The target, a VOC family protein from Actinomycetota: MASFPALTHVAVTVSDLTASIEWYTRVFGAPPVLDEDEESGSYHHAVFALGGGTMFGLHAHTGAAPSGTFDERQVGLDHIAFGCTAAELEQWRSRLDELDIAHGGIKAAAYGSGLSFRDPDNIALEFFAPPG

The starting minibinder, 93 residues long: GLEIRRRVEGQSPEEAIAEAARLLGASPAKIARYVQGLVRVIEQEGVDEFIFRNAFDYMMGPSIERNQPSAEAVEAAFQVMYALAVRLYREQQ

In silico complex, binder last:
Amino acid sequence: MASFPALTHVAVTVSDLTASIEWYTRVFGAPPVLDEDEESGSYHHAVFALGGGTMFGLHAHTGAAPSGTFDERQVGLDHIAFGCTAAELEQWRSRLDELDIAHGGIKAAAYGSGLSFRDPDNIALEFFAPPG
Amino acid sequence: GLEIRRRVEGQSPEEAIAEAARLLGASPAKIARYVQGLVRVIEQEGVDEFIFRNAFDYMMGPSIERNQPSAEAVEAAFQVMYALAVRLYREQQ
Repeated sequence: MASFPALTHVAVTVSDLTASIEWYTRVFGAPPVLDEDEESGSYHHAVFALGGGTMFGLHAHTGAAPSGTFDERQVGLDHIAFGCTAAELEQWRSRLDELDIAHGGIKAAAYGSGLSFRDPDNIALEFFAPPG
Repeated sequence: GLEIRRRVEGQSPEEAIAEAARLLGASPAKIARYVQGLVRVIEQEGVDEFIFRNAFDYMMGPSIERNQPSAEAVEAAFQVMYALAVRLYREQQ
């Protein structure tokens, strides 16, 4: 029996789709592969392809007020982490600085190092590098 | 799957798009845009059927939910769009 399958996509609901598309395009370094207004559907989505073929979606739902602020202390999603090497982590810190995106600096621990930051809706994001 | 992919190589892009549109119950214009998105996935990640299927499933999900095509129609559409996207990518090289 094969191991449990890998995560293939994540979607987040955003309050201002245009602003979030611009923000994530800058962070991901590539435009969305699809930016489609589902006027007859219940939401609009922008889809980004990440390394290894994982898809990251931004959804704006029609008919619902964009309300609430992301709070990792609420039951649900705590954060999303993107894996990299320790050398890449330093490059991402420099990149966040270039983009004028606030971050928590690189925090090292025995299990690896993390670089935390927030998207426009305060969604908790992290670059993470295992030890070595 | 191989028979569909070989047939698509002999079709115009418009014919392949129209076939996928009929199979999914979607407009040809939407299918054309989605094929372009899938070509961009190939440009970024390379030709890989698993990666392509992840992108196809996520991007086409709302159309499939709305239009309720049969599972057989969805699989046929996947094969058509994969063959077309790979062909278009290679023609750009």

The site lies on the target's strands and adjoining loops. Target V33, L34, V47 and M55 offer a hydrophobic surface, flanked by H9 and H59, the acidic E36, E38 and E39, and the glycine-rich stretch from A49 to G53. The binder covers it with helices 3 and 4. All structures and binding outcomes here are computed rather than measured.

The first mutant combines E45R, M59F and P62R, and computationally it compares favorably with the starting design. On helix 3, binder R45 gives up the glutamate's hydrogen bond to the backbone of target G52 for one to A49, and lies along A49 and L50. On helix 4, the methionine reached only target L34, whereas F59 also meets V33 and V47, plausibly covering the hydrophobic surface better. Binder R62 touches target E38 as the proline did, now with a complementary charge. The credit cannot be divided, and all three substitutions are carried forward.

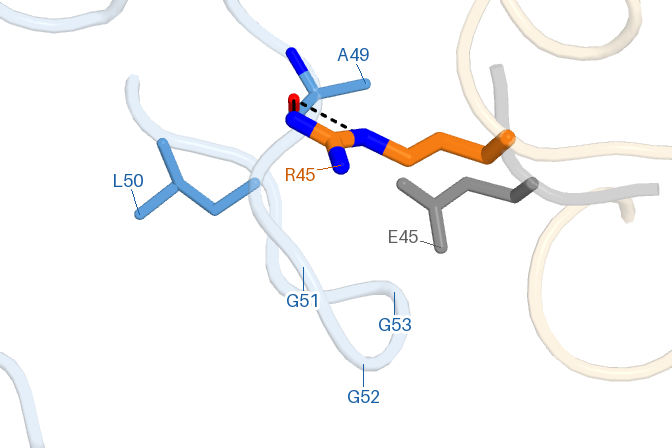
E45R beside target A49 to G53, with the old side chain gray, the new one orange and target residues blue. In every panel, a dashed line is a polar contact in that particular model; some don't hold up in repeat predictions, and the text doesn't count them.

When Y34F, A55Q and Y58F are introduced into the best design so far, predicted binding declines sharply. No reliable bound arrangement emerges, so only the old contacts offer clues. The binder's tyrosines lose the hydroxyls available for bonding to target E36 and H59, and glutamine may be too large and polar for the spot where binder A55 met target M55.

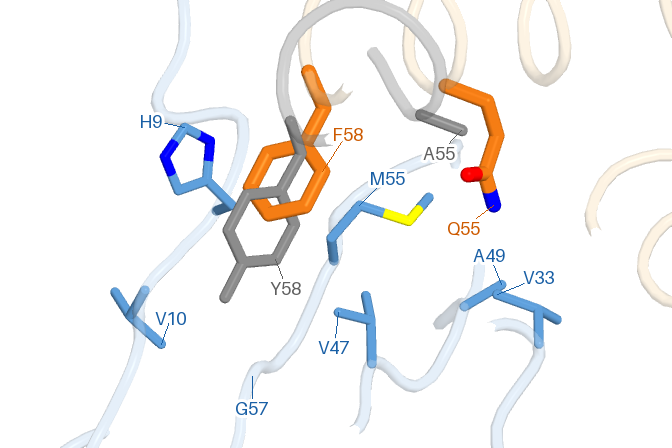
Y58F and A55Q near target H9, V47, M55 and G57.

I51Y with Y58H likely makes a looser binder. Binder Y51 stays against target G52 and G53 and adds a hydrogen bond to the backbone of L50. The shorter binder H58 still touches target H9, V47 and M55 but no longer reaches G57 or bonds to H59, a loss that may outweigh the new bond.

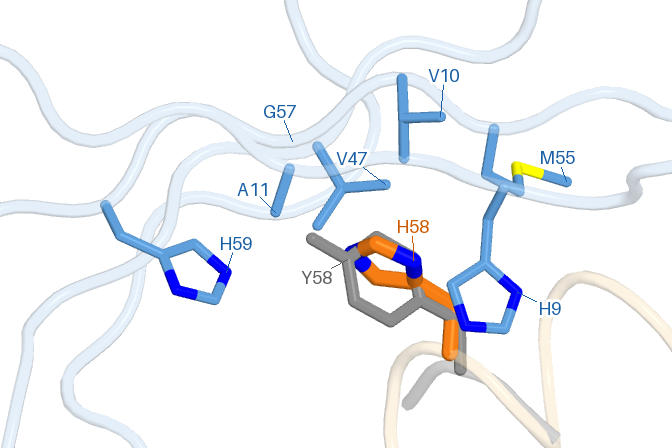
Y58H among target H9, V47, M55, G57 and H59.

In the model, the R45A mutant compares unfavorably with the best design so far. Alanine cannot replace the arginine's contact with target A49 and L50 or its backbone hydrogen bond, and binder Q44 and N54 lose backbone bonds too. This lone substitution shows that the arginine contributes, probably by reaching a stretch that a methyl group cannot.

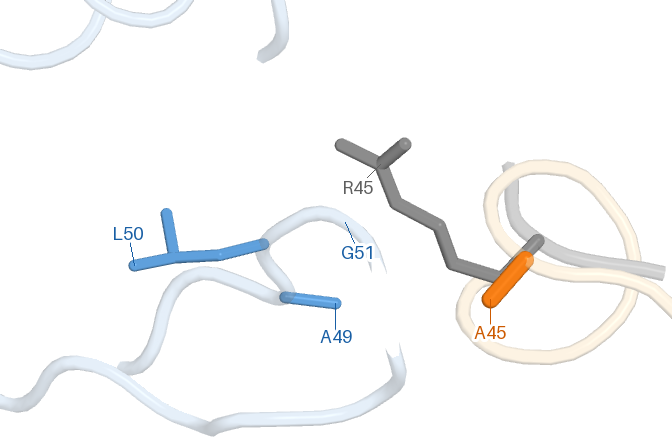
R45A beside target A49, L50 and G51.

With F50R, predicted binding improves. The phenylalanine on helix 4 only grazed target G52, while the arginine donates a hydrogen bond to its backbone, and binder R45 gains contact with target G51. A flexible, polar side chain may suit this loop better than an aromatic ring does. F50R joins the best design so far.

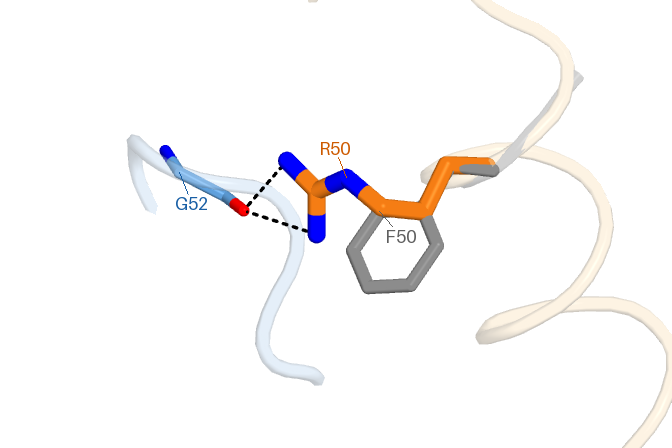
F50R beside target G52.

V41E with F59G is expected to give a far looser binder, and the model cannot place it with confidence. Binder V41 and F59 both rested against target V33, with F59 also covering L34 and V47. Putting a charge at one position and removing the side chain at the other probably spoils this hydrophobic core, and glycine may also weaken helix 4.

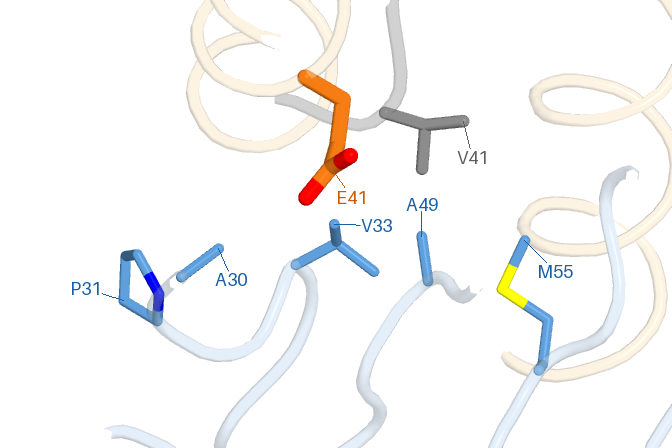
V41E near target V33, A49 and M55.

Computationally, the mutant carrying K30D and V41M fares far worse than the best design so far. Binder K30, on helix 3, formed a salt bridge with target E36 and bonded to the backbone of D37. Aspartate does neither and brings a like charge close to E39. Meanwhile, binder M41 only brushes target V33, A49 and M55, where valine sat firmly against V33. Repulsion, poor fit or both could be responsible.

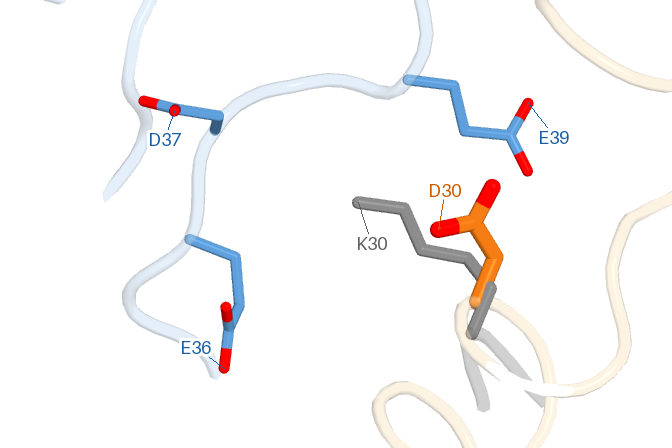
K30D near target E36, D37 and E39.

When I51L and R62E are introduced, predicted binding declines. Binder L51 shifts from target G52 toward M55 while keeping G53. Binder E62 makes a hydrogen bond to target Y43, but its carboxylate sits near that of E38, and the repulsion may cost more than the bond returns.

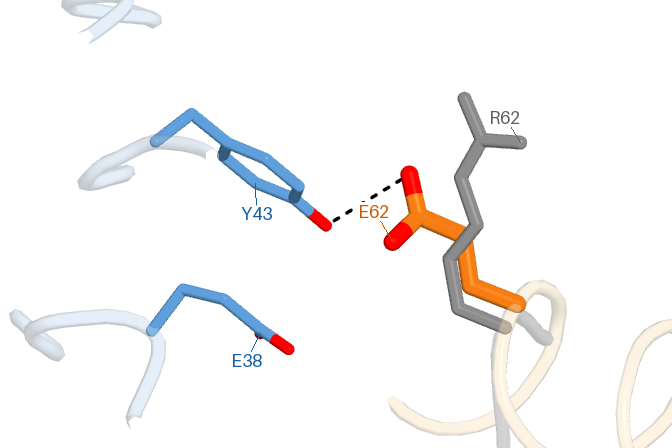
R62E beside target E38 and Y43.

G37A likely makes the binder neither tighter nor looser. The glycine on helix 3 skimmed target V33, and the added methyl group touches L34. There seems to be room for alanine but little benefit from it, so glycine stays.

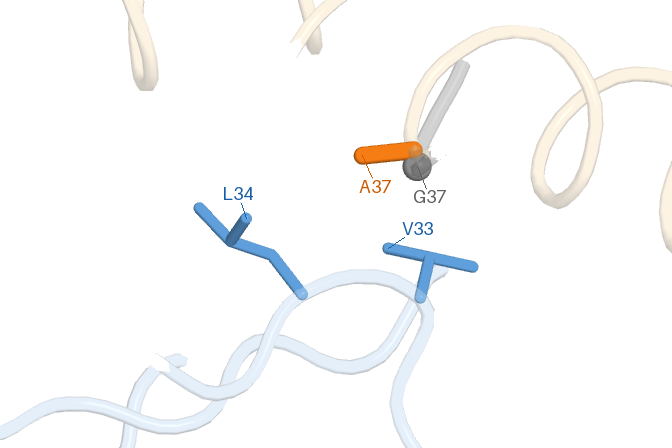
G37A near target V33 and L34.

The mutant carrying R50E, A55V and Y58L compares very unfavorably with the best design so far in the model. Binder E50 cannot donate the arginine's hydrogen bond to target G52, and binder V55 meets target M55 just as alanine did. Binder L58 retains target H9 and M55 but loses V47, G57 and the bond to H59. This again suggests that tyrosine's reach and hydroxyl matter, although the other substitutions may share the blame.

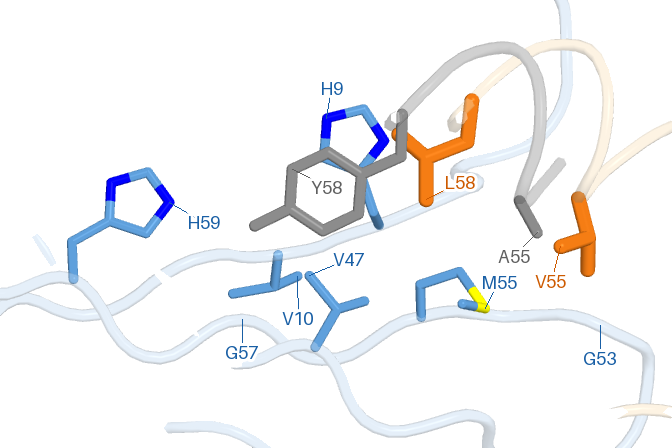
Y58L and A55V among target H9, V47, M55, G57 and H59.

With R33M and Y34L, predicted binding falls. Both helix 3 positions retain some contact, the methionine with target E36 and the leucine with target L34. However, neither can make the salt bridge or hydrogen bond that the old residues offered E36, which may leave its carboxylate short of polar partners.

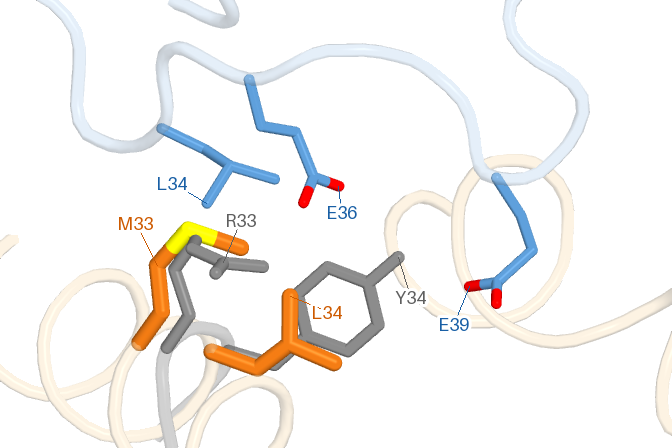
Y34L and R33M near target L34, E36 and E39.

A26V, Y34A and R45L together likely leave binding about the same. Binder V26, in a loop, makes fuller contact with target E39. Binder A34 hardly reaches target L34, and binder L45 keeps target L50 but forms no backbone hydrogen bonds. The contacts do not readily explain why these losses are tolerated, but evidently neither Y34 nor R45 is indispensable in every setting. The substitutions are not kept.

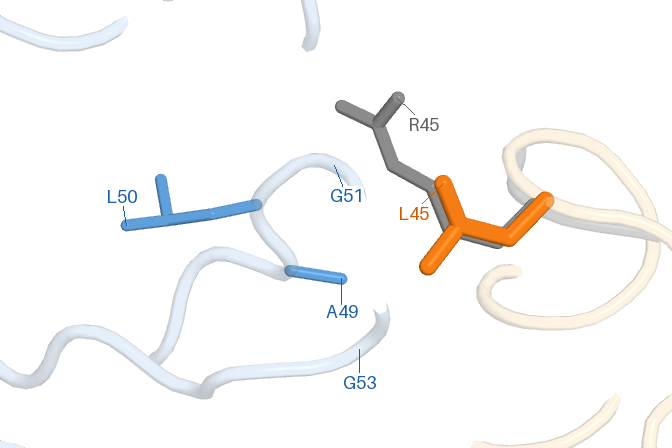
R45L beside target A49, L50 and G51.

Computationally, the mutant with Y34F and R45Y compares far less favorably than the best design so far. Binder F34 keeps target L34 but loses E36, while binder Y45 preserves much of the arginine's footprint, including backbone hydrogen bonds. Elsewhere, binder F59 slips off target V33 and binder R66 loses its salt bridge to E38. Since the preceding mutant tolerated alanine at position 34, a wider shift in fit seems a likelier cause than the missing hydroxyl alone.

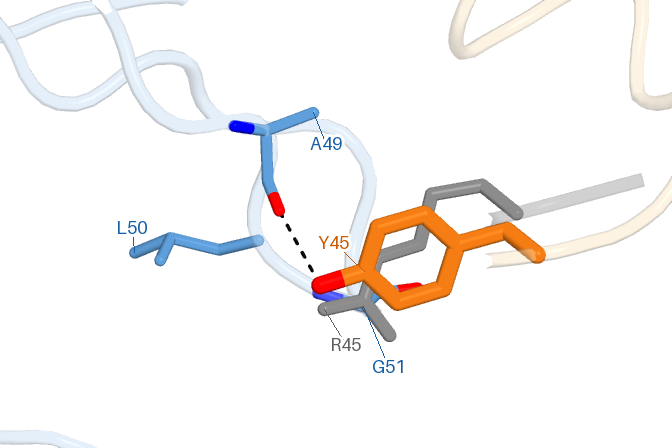
R45Y beside target A49, L50 and G51.

When Q44I and F59W are introduced, predicted binding drops steeply. Binder I44, on helix 3, touches target A30 but cannot make the glutamine's hydrogen bond to the backbone of P31. Binder W59 meets target V33 and L34 yet misses V47, and salt bridges to E36 and E38 disappear. The larger ring may hold the binder slightly out of place.

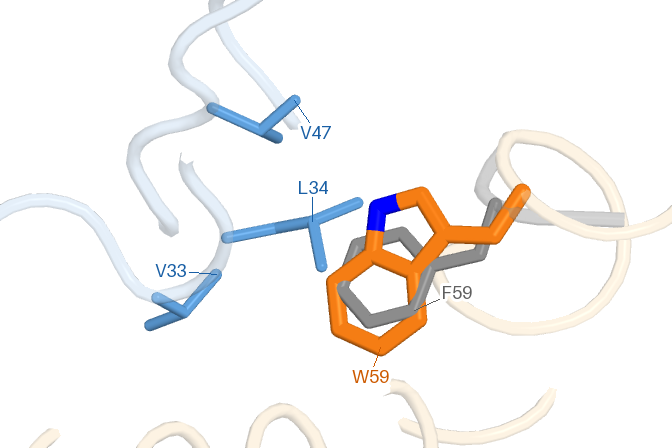
F59W near target V33, L34 and V47.

Y34F, R40H and R45K likely make a much looser binder. Binder H40, on helix 3, lies against target A30 and P31, abandoning the arginine's contact and backbone hydrogen bond with V33. Binder F34 moves to target V33, binder F59 loses it, and binder K45 only grazes target G51. The interface appears to have shifted, and keeping a positive charge at position 45 does not preserve the arginine's contacts.

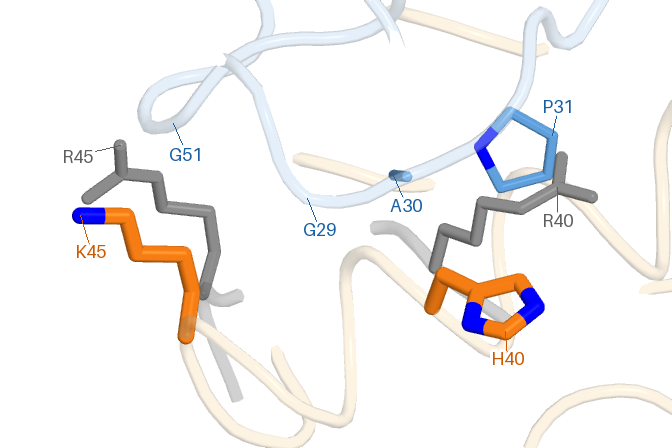
R45K and R40H near target G29, A30, P31 and G51, with the old binder laid onto the new pose.

In the model, the mutant carrying K30G and F52V compares favorably with the best design so far. Glycine gives up the lysine's interactions with target E36, D37 and E39, and binder Y34 also lets go of E36. Binder position 52, on helix 4, has no lasting contact with the target before or after. The contacts do not explain the gain, which might arise from how the binder's own helices settle. Both substitutions are carried forward.

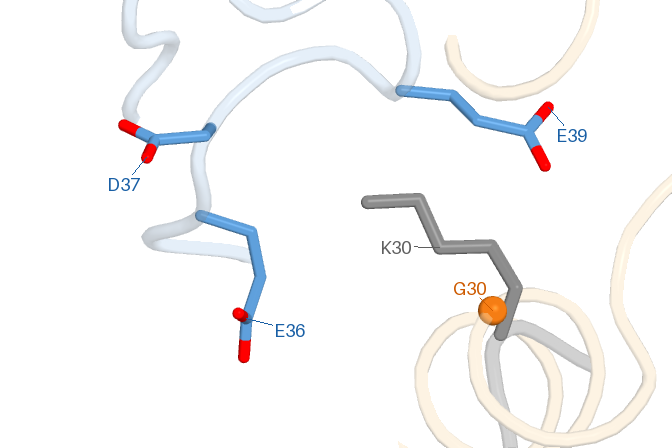
K30G near target E36, D37 and E39.

With F59R and R62L, predicted binding declines greatly. Binder R59 gains a salt bridge to target E36 and still touches L34, but leaves V33 and V47. Binder L62 keeps the contacts with target E38 and Y43 without the positive charge. The new salt bridge appears to be poor compensation for lost hydrophobic cover and a lost charge beside E38.

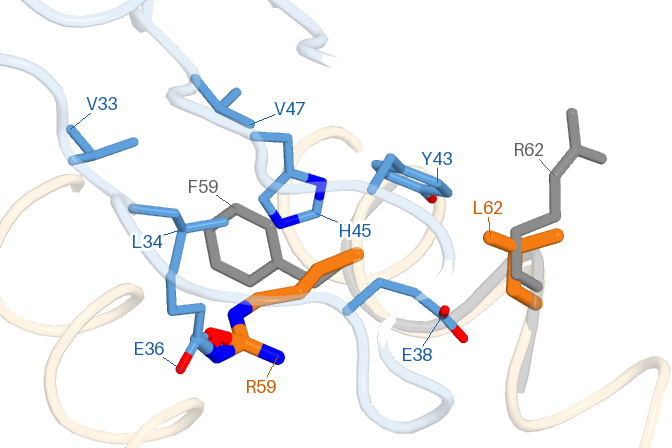
F59R and R62L among target V33, L34, E36, E38, Y43 and V47.

R50K likely makes the binder neither tighter nor looser, and arginine is retained. Lysine loses the hydrogen bond to target G52 at no evident cost. The earlier gain from F50R may therefore owe more to positive charge, or to removing the phenylalanine, than to that bond.

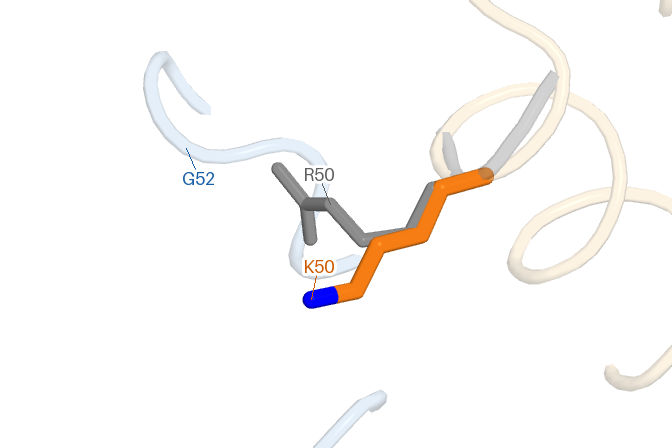
R50K beside target G52.

The best design overall carries K30G, E45R, F50R, F52V, M59F and P62R. It has a confidently modelled interface and is predicted to bind far better than the starting design.

Its sequence: GLEIRRRVEGQSPEEAIAEAARLLGASPAGIARYVQGLVRVIEQRGVDERIVRNAFDYFMGRSIERNQPSAEAVEAAFQVMYALAVRLYREQQ

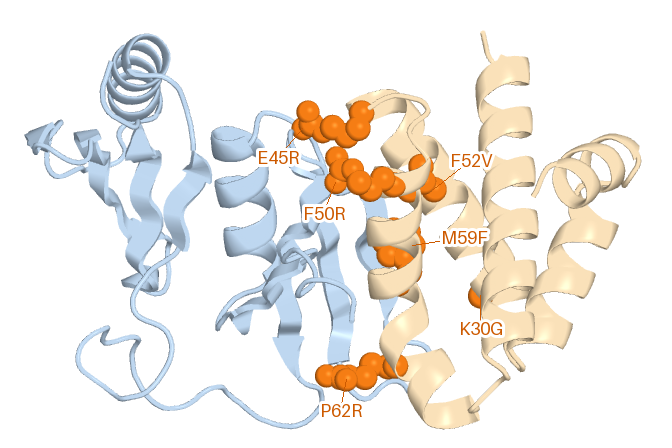
The final complex, with the target pale blue, the binder pale orange and side chains that differ from the start shown as orange spheres.

The predictions favor a closely fitted hydrophobic center. Binder F59 covers target V33, L34 and V47, with binder V41 against V33 and binder A55 against M55. Binder Y58 spans target H9, V47, M55 and G57 and bonds to H59. Every mutant that disturbs this set of binder residues fares worse, whether by shrinking, enlarging or charging a side chain, though each also carries other substitutions.

Around that center, the predictions favor long hydrogen-bond donors facing the target's backbone: binder R40 at V33, Q44 at P31 and R45 at A49. Arginine and lysine serve equally at binder position 50. Binder R33, R62 and R66 supply positive charge near target E36, E38 and E39, although position 30 can do without it. The things to avoid are acidic side chains facing those glutamates, alanine at binder position 45, and new polar contacts gained at the expense of the hydrophobic center.